Biochemist: The target is an ECF-type RNA polymerase sigma factor from a hydrothermal vent metagenome.

Its sequence: MGNSRLLEEHWGEYSSDVFNFMRRMGAGQNDAADLAQETFLRALRGAGRFRGDSSVRTWLFGIARNVFRESLRHHERHRTAPLTPEIDRSAGDGSQTSWVEIETVLATLNTDDREALVLRFVFDLSGEETADTLGISHDAARQRISRARAAFKRNWESS

The starting minibinder: MRRVSRNELKQLEYDIIKGVFAFLRFAVRRLAEEGLDVSDERIRRAGREVRRRAMEFLAEEAGRGIDFEELARLVWERFLEIAREALEELRR

This is the structural model for those sequences.
């Protein structure tokens, strides 16, 4: 009841988070909308069983991750590719790296590394929240984040 | 008036996508309250159809030279009609 209420109260924000997670993982708009839709259907079906050991937001990202990885296995079996992401060209902030450049480098990373960076640095999940979402220990999450940062830096510098 | 900007179109597309998430929430709760056992597959299809139809309507109306305020109103009115039809189909 309480966690179902939190999902209801924050629906707009969480809907945006899940959709944008799929986009940052490389899904095109239609695919991201489908994957987010699936995430929310599962969340709506499972909200009564959620115990509240983690935040609703972290729980939703856990479902979103599972949905995304299932879609990857489906694409491998059926050779279906997602649509190419639409690139945001609003790079007028002067001194900062554009999202276009960041997304290009993210696309060079394996799924585990990309996922860790997106959760930790795009969505500002703590190291603990990231570990919970990934279903791994806090130490393992720290090591994965560290590895993912190194891979990102290496690929950024060679781009 | 003038044509809706690219950014304004992207905003309306995003609004449609969020509207479908709200539709799913409403449909799941309403069908359960009515005691109807509708498969998740049918609900998924309904959500995709609502999005597809609303996006088609947006694309059609955006080409007619109406301003953003009028386009947003028409799209949302049409979205609600599409969503209601989809819910009735799920009841069948």

Structural biologist: All structures and changes in binding here are predictions, not measurements.

Biochemist: The binder's Phe21, in helix 1, rests against the target's Trp11, Ser15, Phe19 and Ala36. What does Phe21→Met do?

Structural biologist: Predicted binding is weaker, so the starting design remains the template, the best design so far. Methionine reaches the target's Phe40 but loses Phe19. Its flexible chain may fill this largely hydrophobic patch less snugly.

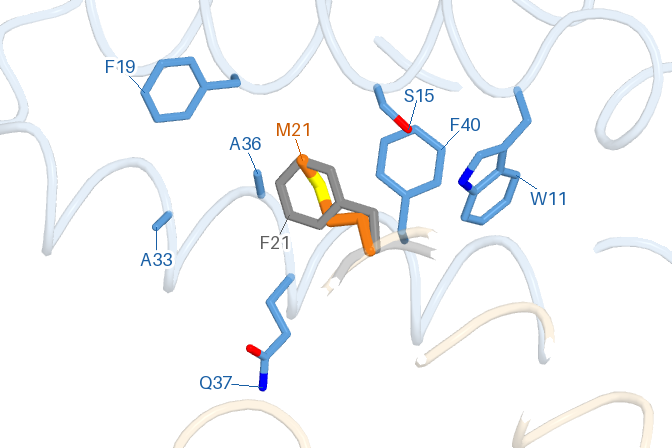
Phe21→Met near the target's Trp11, Phe19 and Phe40, with the old side chain gray, the new one orange and target residues blue. Dashes in these pictures mark polar contacts in a single prediction; the text counts only contacts that most of the models share.

Biochemist: What about Lys10→His with Arg51→His? Lys10, in helix 1, has no stable contact, while Arg51, in helix 2, touches the target's Ala33 and forms a salt bridge with Asp34.

Structural biologist: This mutant is predicted to bind far worse. It cannot be placed reliably on the target, so I can't describe new contacts or blame either substitution.

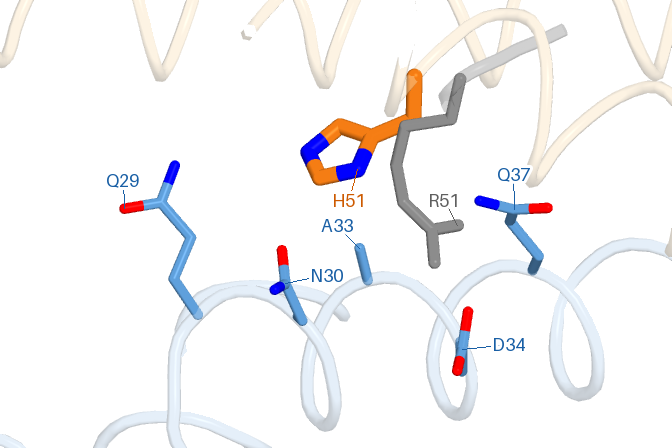
Arg51→His beside the target's Ala33 and Asp34.

Biochemist: In helix 1, Arg25 pairs with the target's Glu8 and lies against Trp11 and Leu44. How does Arg25→Tyr fare?

Structural biologist: It is predicted to be deleterious. Tyrosine keeps those neighbors, with a hydrogen bond replacing the salt bridge, while the binder's Arg48 loses the target's Asp34. The bulky ring may shift how the binder sits.

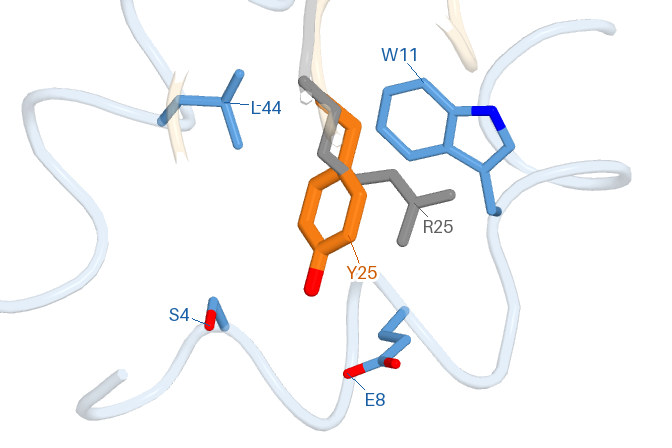
Arg25→Tyr among the target's Glu8, Trp11 and Leu44.

Biochemist: Arg29, also in helix 1, forms its own salt bridge with the target's Glu8. Suppose Arg29→Ser accompanies Arg51→His, over by the target's Asp34?

Structural biologist: Predicted binding is much weaker, with no trustworthy arrangement of the complex. Removing salt bridges at both ends of the site may be too costly, though their separate effects are unknown.

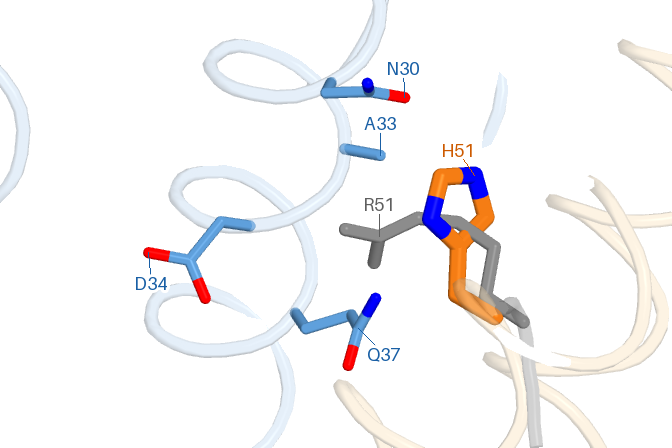
Arg51→His near the target's Asn30, Ala33 and Asp34.

Biochemist: And Arg51→Glu alone, at that contact with the target's Ala33 and Asp34?

Structural biologist: That is predicted to be strongly deleterious. The model is too uncertain to show contacts, but repulsion between glutamate and the target's Asp34 is a plausible cause.

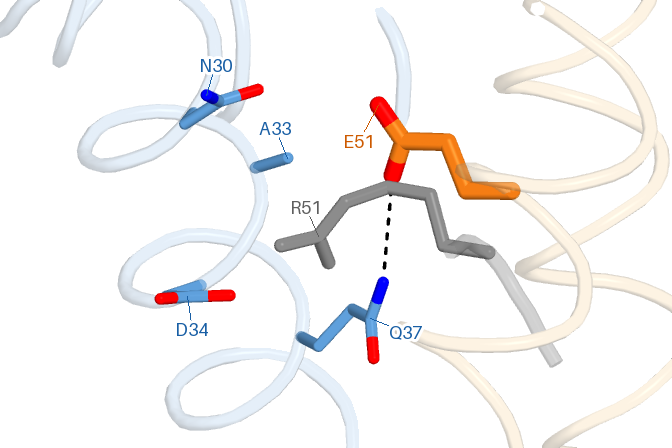
Arg51→Glu with the target's Ala33 and Asp34.

Biochemist: Tyr14, in helix 1, hydrogen-bonds to the target's Ser16 and touches Phe19. Arg44, in helix 2, has a backbone hydrogen bond with the target's Gln37, a salt bridge to Glu38 and contact with Leu41. What of Tyr14→Ser plus Arg44→Ser?

Structural biologist: The mutant is predicted to bind far worse, and its position on the target is unresolved. The small serines probably give up too much packing and polar contact, but I can't apportion the loss.

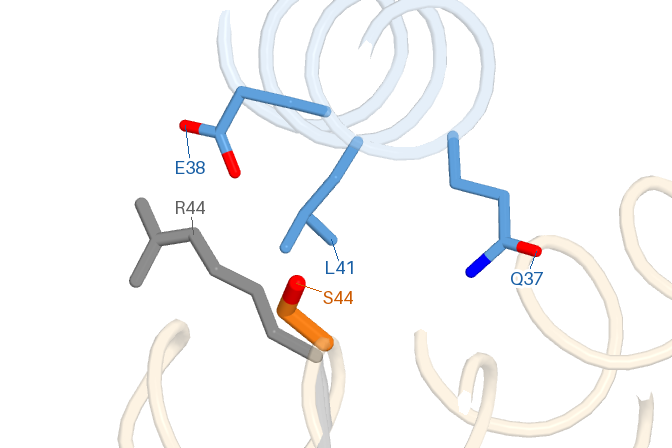
Arg44→Ser beside the target's Gln37, Glu38 and Leu41.

Biochemist: Leu24, in helix 1, leans on the target's Gln37. What happens with Leu24→Val?

Structural biologist: Predicted binding is stronger, and this becomes the template. Valine still touches Gln37, and the binder's loop residue Val38 gains a backbone hydrogen bond with the target's Arg45. The shorter side chain may let the binder settle closer.

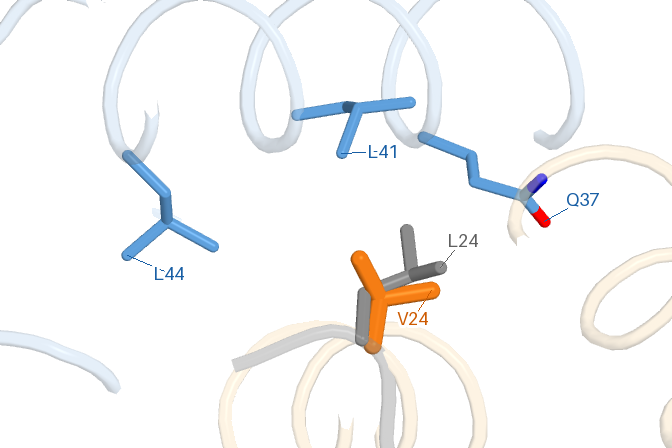
Leu24→Val near the target's Gln37, Leu41 and Leu44.

Biochemist: Phe21 now touches the target's Ala33, Gln37 and Phe40 as well as its earlier partners, while Phe26, on the same binder helix, has no lasting contact. How about Phe21→Asn with Phe26→Tyr?

Structural biologist: Together they are predicted to be strongly deleterious. Asn21 retains only the target's Trp11, Tyr26 finds no steady partner, and the binder's Arg25 loses its salt bridge. I suspect the small polar asparagine suits the hydrophobic patch poorly, although its effect isn't isolated.

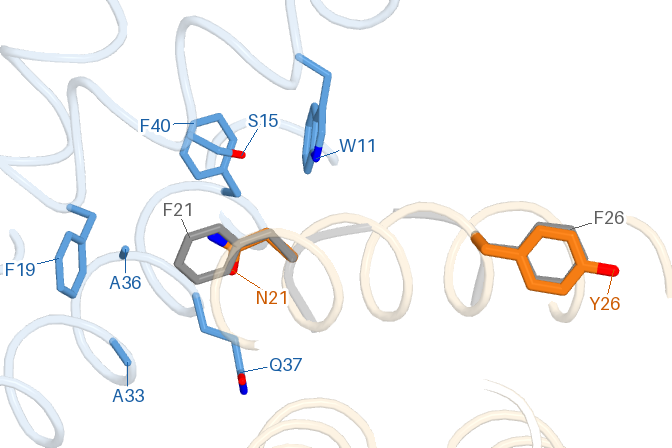
Phe21→Asn and Phe26→Tyr, with the target's Trp11, Phe19 and Phe40.

Biochemist: What if Arg51→Met replaces the arginine facing the target's Ala33 and Asp34?

Structural biologist: Predicted binding is about the same, so the template stays. Methionine touches the target's Asn30 and Ala33, while the binder's Arg44 picks up the salt bridge to Asp34. That may compensate, making a positive charge at position 51 dispensable here.

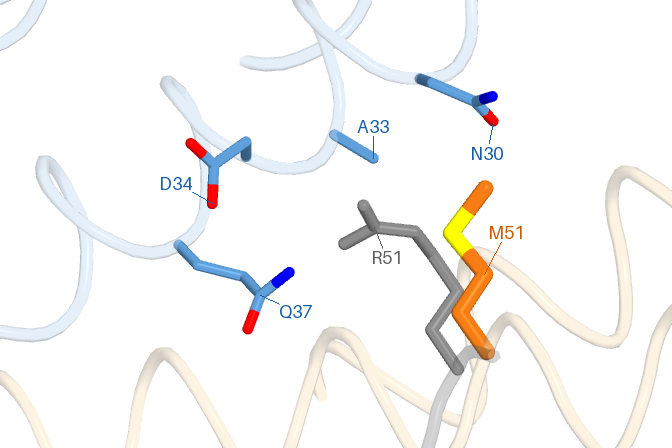
Arg51→Met beside the target's Asn30, Ala33 and Asp34.

Biochemist: And Arg25→Lys, where arginine meets the target's Glu8, Trp11 and Leu44?

Structural biologist: It is predicted to be neutral and isn't kept. Lysine lies against Trp11 and Leu44 without bridging to Glu8, suggesting that this salt bridge contributes little.

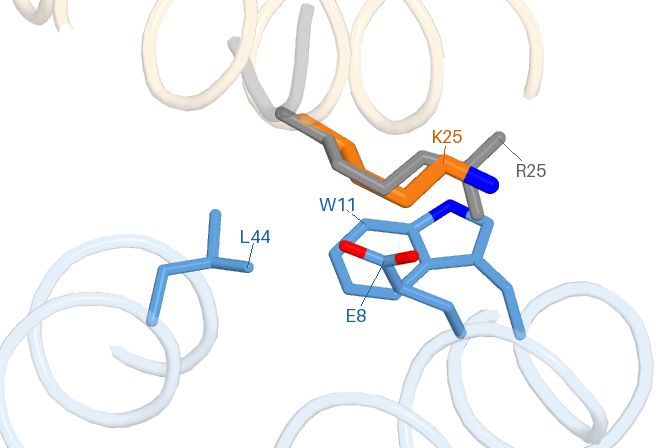
Arg25→Lys among the target's Glu8, Trp11 and Leu44.

Biochemist: In this template, Lys10 touches the target's Ser90, and Tyr14 still meets the target's Ser16 and Phe19. What do Lys10→Leu and Tyr14→Leu do together?

Structural biologist: They leave predicted binding essentially unchanged, and the template stands. Leu10 just grazes the target's Gln29. Leu14 keeps the Phe19 contact without the hydrogen bond, so hydrophobic packing may suffice there.

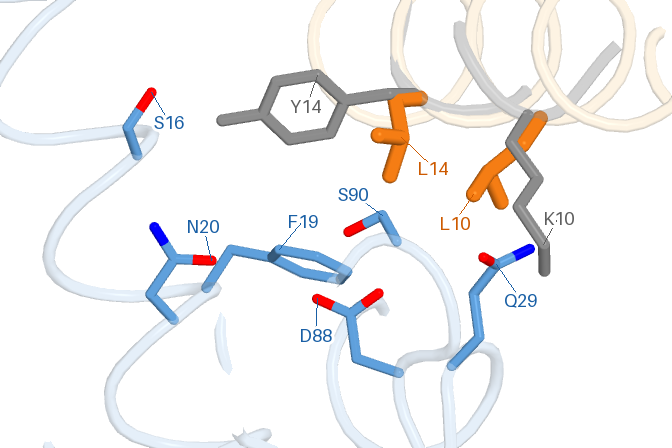
Lys10→Leu and Tyr14→Leu, with the target's Ser16, Phe19, Gln29 and Ser90.

Biochemist: What about Phe21→Leu, where the ring spans the target's patch from Trp11 and Phe19 to Ala36 and Phe40?

Structural biologist: This mutant is predicted to bind better and becomes the template. Leucine keeps the target's Ser15, Ala36, Gln37 and Phe40 but gives up Trp11, Phe19 and Ala33, and the binder's Arg25 loses its salt bridge. Those contacts don't explain the gain. Perhaps a compact, branched hydrophobic side chain fits more comfortably than a ring or methionine.

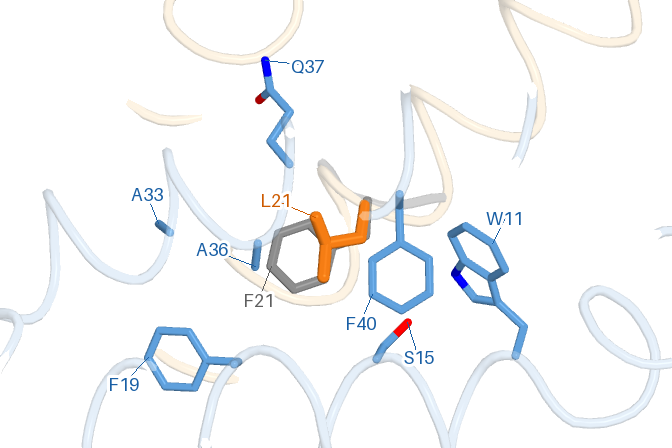
Phe21→Leu near the target's Ser15, Ala36, Gln37 and Phe40.

Biochemist: In helix 1, Ala22 only brushes the target's Trp11, and the binder's Phe26 still lacks a steady partner. How do Ala22→Ser and Phe26→Glu fare?

Structural biologist: The pair is predicted to be beneficial, and both enter the template. Ser22 hydrogen-bonds to Trp11, Glu26 makes no stable contact, and the binder's Val24 and Ile43 now reach the target's Leu41. The hydrogen bond is an appealing explanation, but neither substitution appears alone.

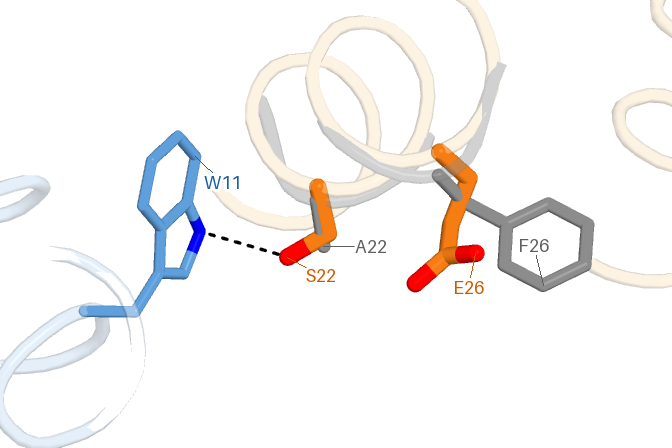
Ala22→Ser and Phe26→Glu, with the target's Trp11.

Biochemist: Arg51 still meets the target's Ala33 and Asp34. What does Arg51→His do by itself?

Structural biologist: Predicted binding hardly changes, so arginine stays. Histidine touches the target's Asn30, while the binder's Arg44 and Arg48 form salt bridges with Asp34, possibly compensating. The earlier losses with histidine may therefore reflect the accompanying substitutions or the older template.

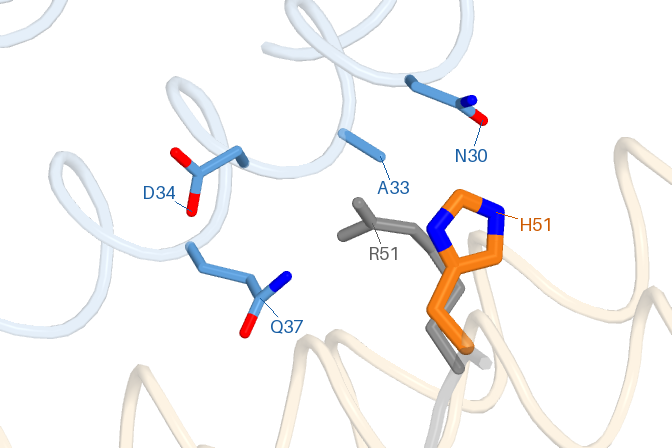
Arg51→His beside the target's Asn30 and Asp34.

Biochemist: Ile43, in helix 2, sits against the target's Leu41. What about Ile43→Val?

Structural biologist: That is predicted to be neutral and isn't carried forward. Valine keeps the contact, so isoleucine's extra carbon seems unnecessary.

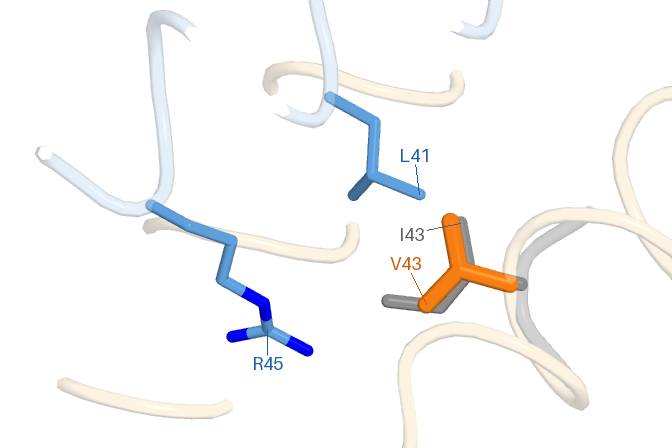
Ile43→Val near the target's Leu41 and Arg45.

Biochemist: Arg25 rests on the target's Trp11 and Leu44, and Arg44 engages the target's Gln37, Glu38 and Leu41. What happens with Arg25→Thr plus Arg44→Gln?

Structural biologist: The mutant is predicted to bind worse than the template. Both positions keep their neighbors, but Gln44 offers Glu38 a hydrogen bond instead of a salt bridge. The binder's Glu13 and Lys18 also lose hydrogen bonds to the target's Gln29 and Ser16, respectively. Less positive charge near acidic target residues may contribute, though either substitution could be responsible.

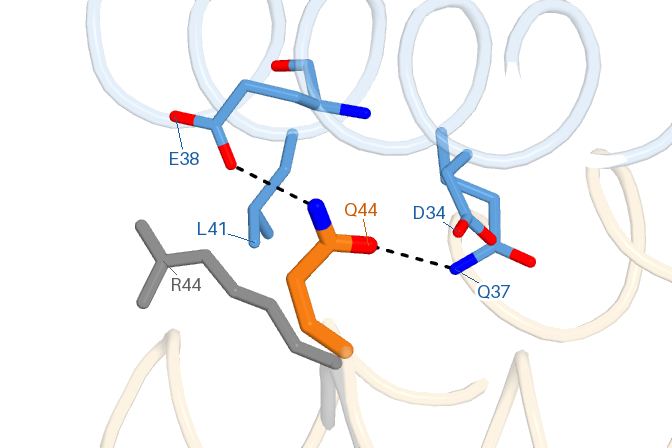
Arg44→Gln among the target's Gln37, Glu38 and Leu41.

Biochemist: Which design comes out best overall?

Structural biologist: The one carrying Phe21→Leu, Ala22→Ser, Leu24→Val and Phe26→Glu. It is predicted to bind far better than the start, with a confidently modelled interface.

Its sequence: MRRVSRNELKQLEYDIIKGVLSFVREAVRRLAEEGLDVSDERIRRAGREVRRRAMEFLAEEAGRGIDFEELARLVWERFLEIAREALEELRR

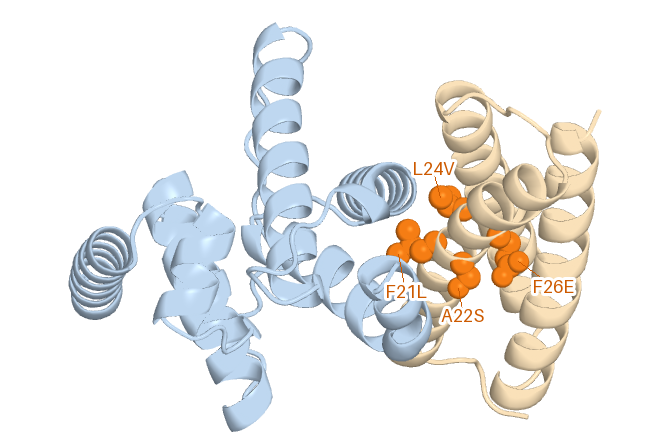
The final complex, with the target pale blue, the binder pale orange and side chains that differ from the start as orange spheres.

Biochemist: So what does this target want from a binder?

Structural biologist: Along binder helix 1, the predictions favor compact hydrophobic side chains: leucine at 21 against the target's Ala36 and Phe40, and valine at 24 against its Gln37 and Leu41. Serine at 22, hydrogen-bonding to the target's Trp11, is favored together with glutamate at 26. Position 25 takes arginine or lysine, whose long chains lie along the target's Trp11 and Leu44. Position 14 appears to accept tyrosine or leucine against the target's Phe19.

On helix 2, they favor keeping complementary charges, with Arg44, Arg48 and Arg51 facing the target's Glu38 and Asp34. The binder's Asp40 pairs with the target's Arg45, though no mutant tests it or Arg48. Position 43 accepts isoleucine or valine, and 51 tolerates methionine or histidine in the later templates, where another arginine reaches Asp34.

The predictions argue against glutamate at 51, tyrosine at 25, and methionine or probably a small polar residue at 21. They also disfavor replacing several interface arginines at once, or cutting both Tyr14 and Arg44 back to serine.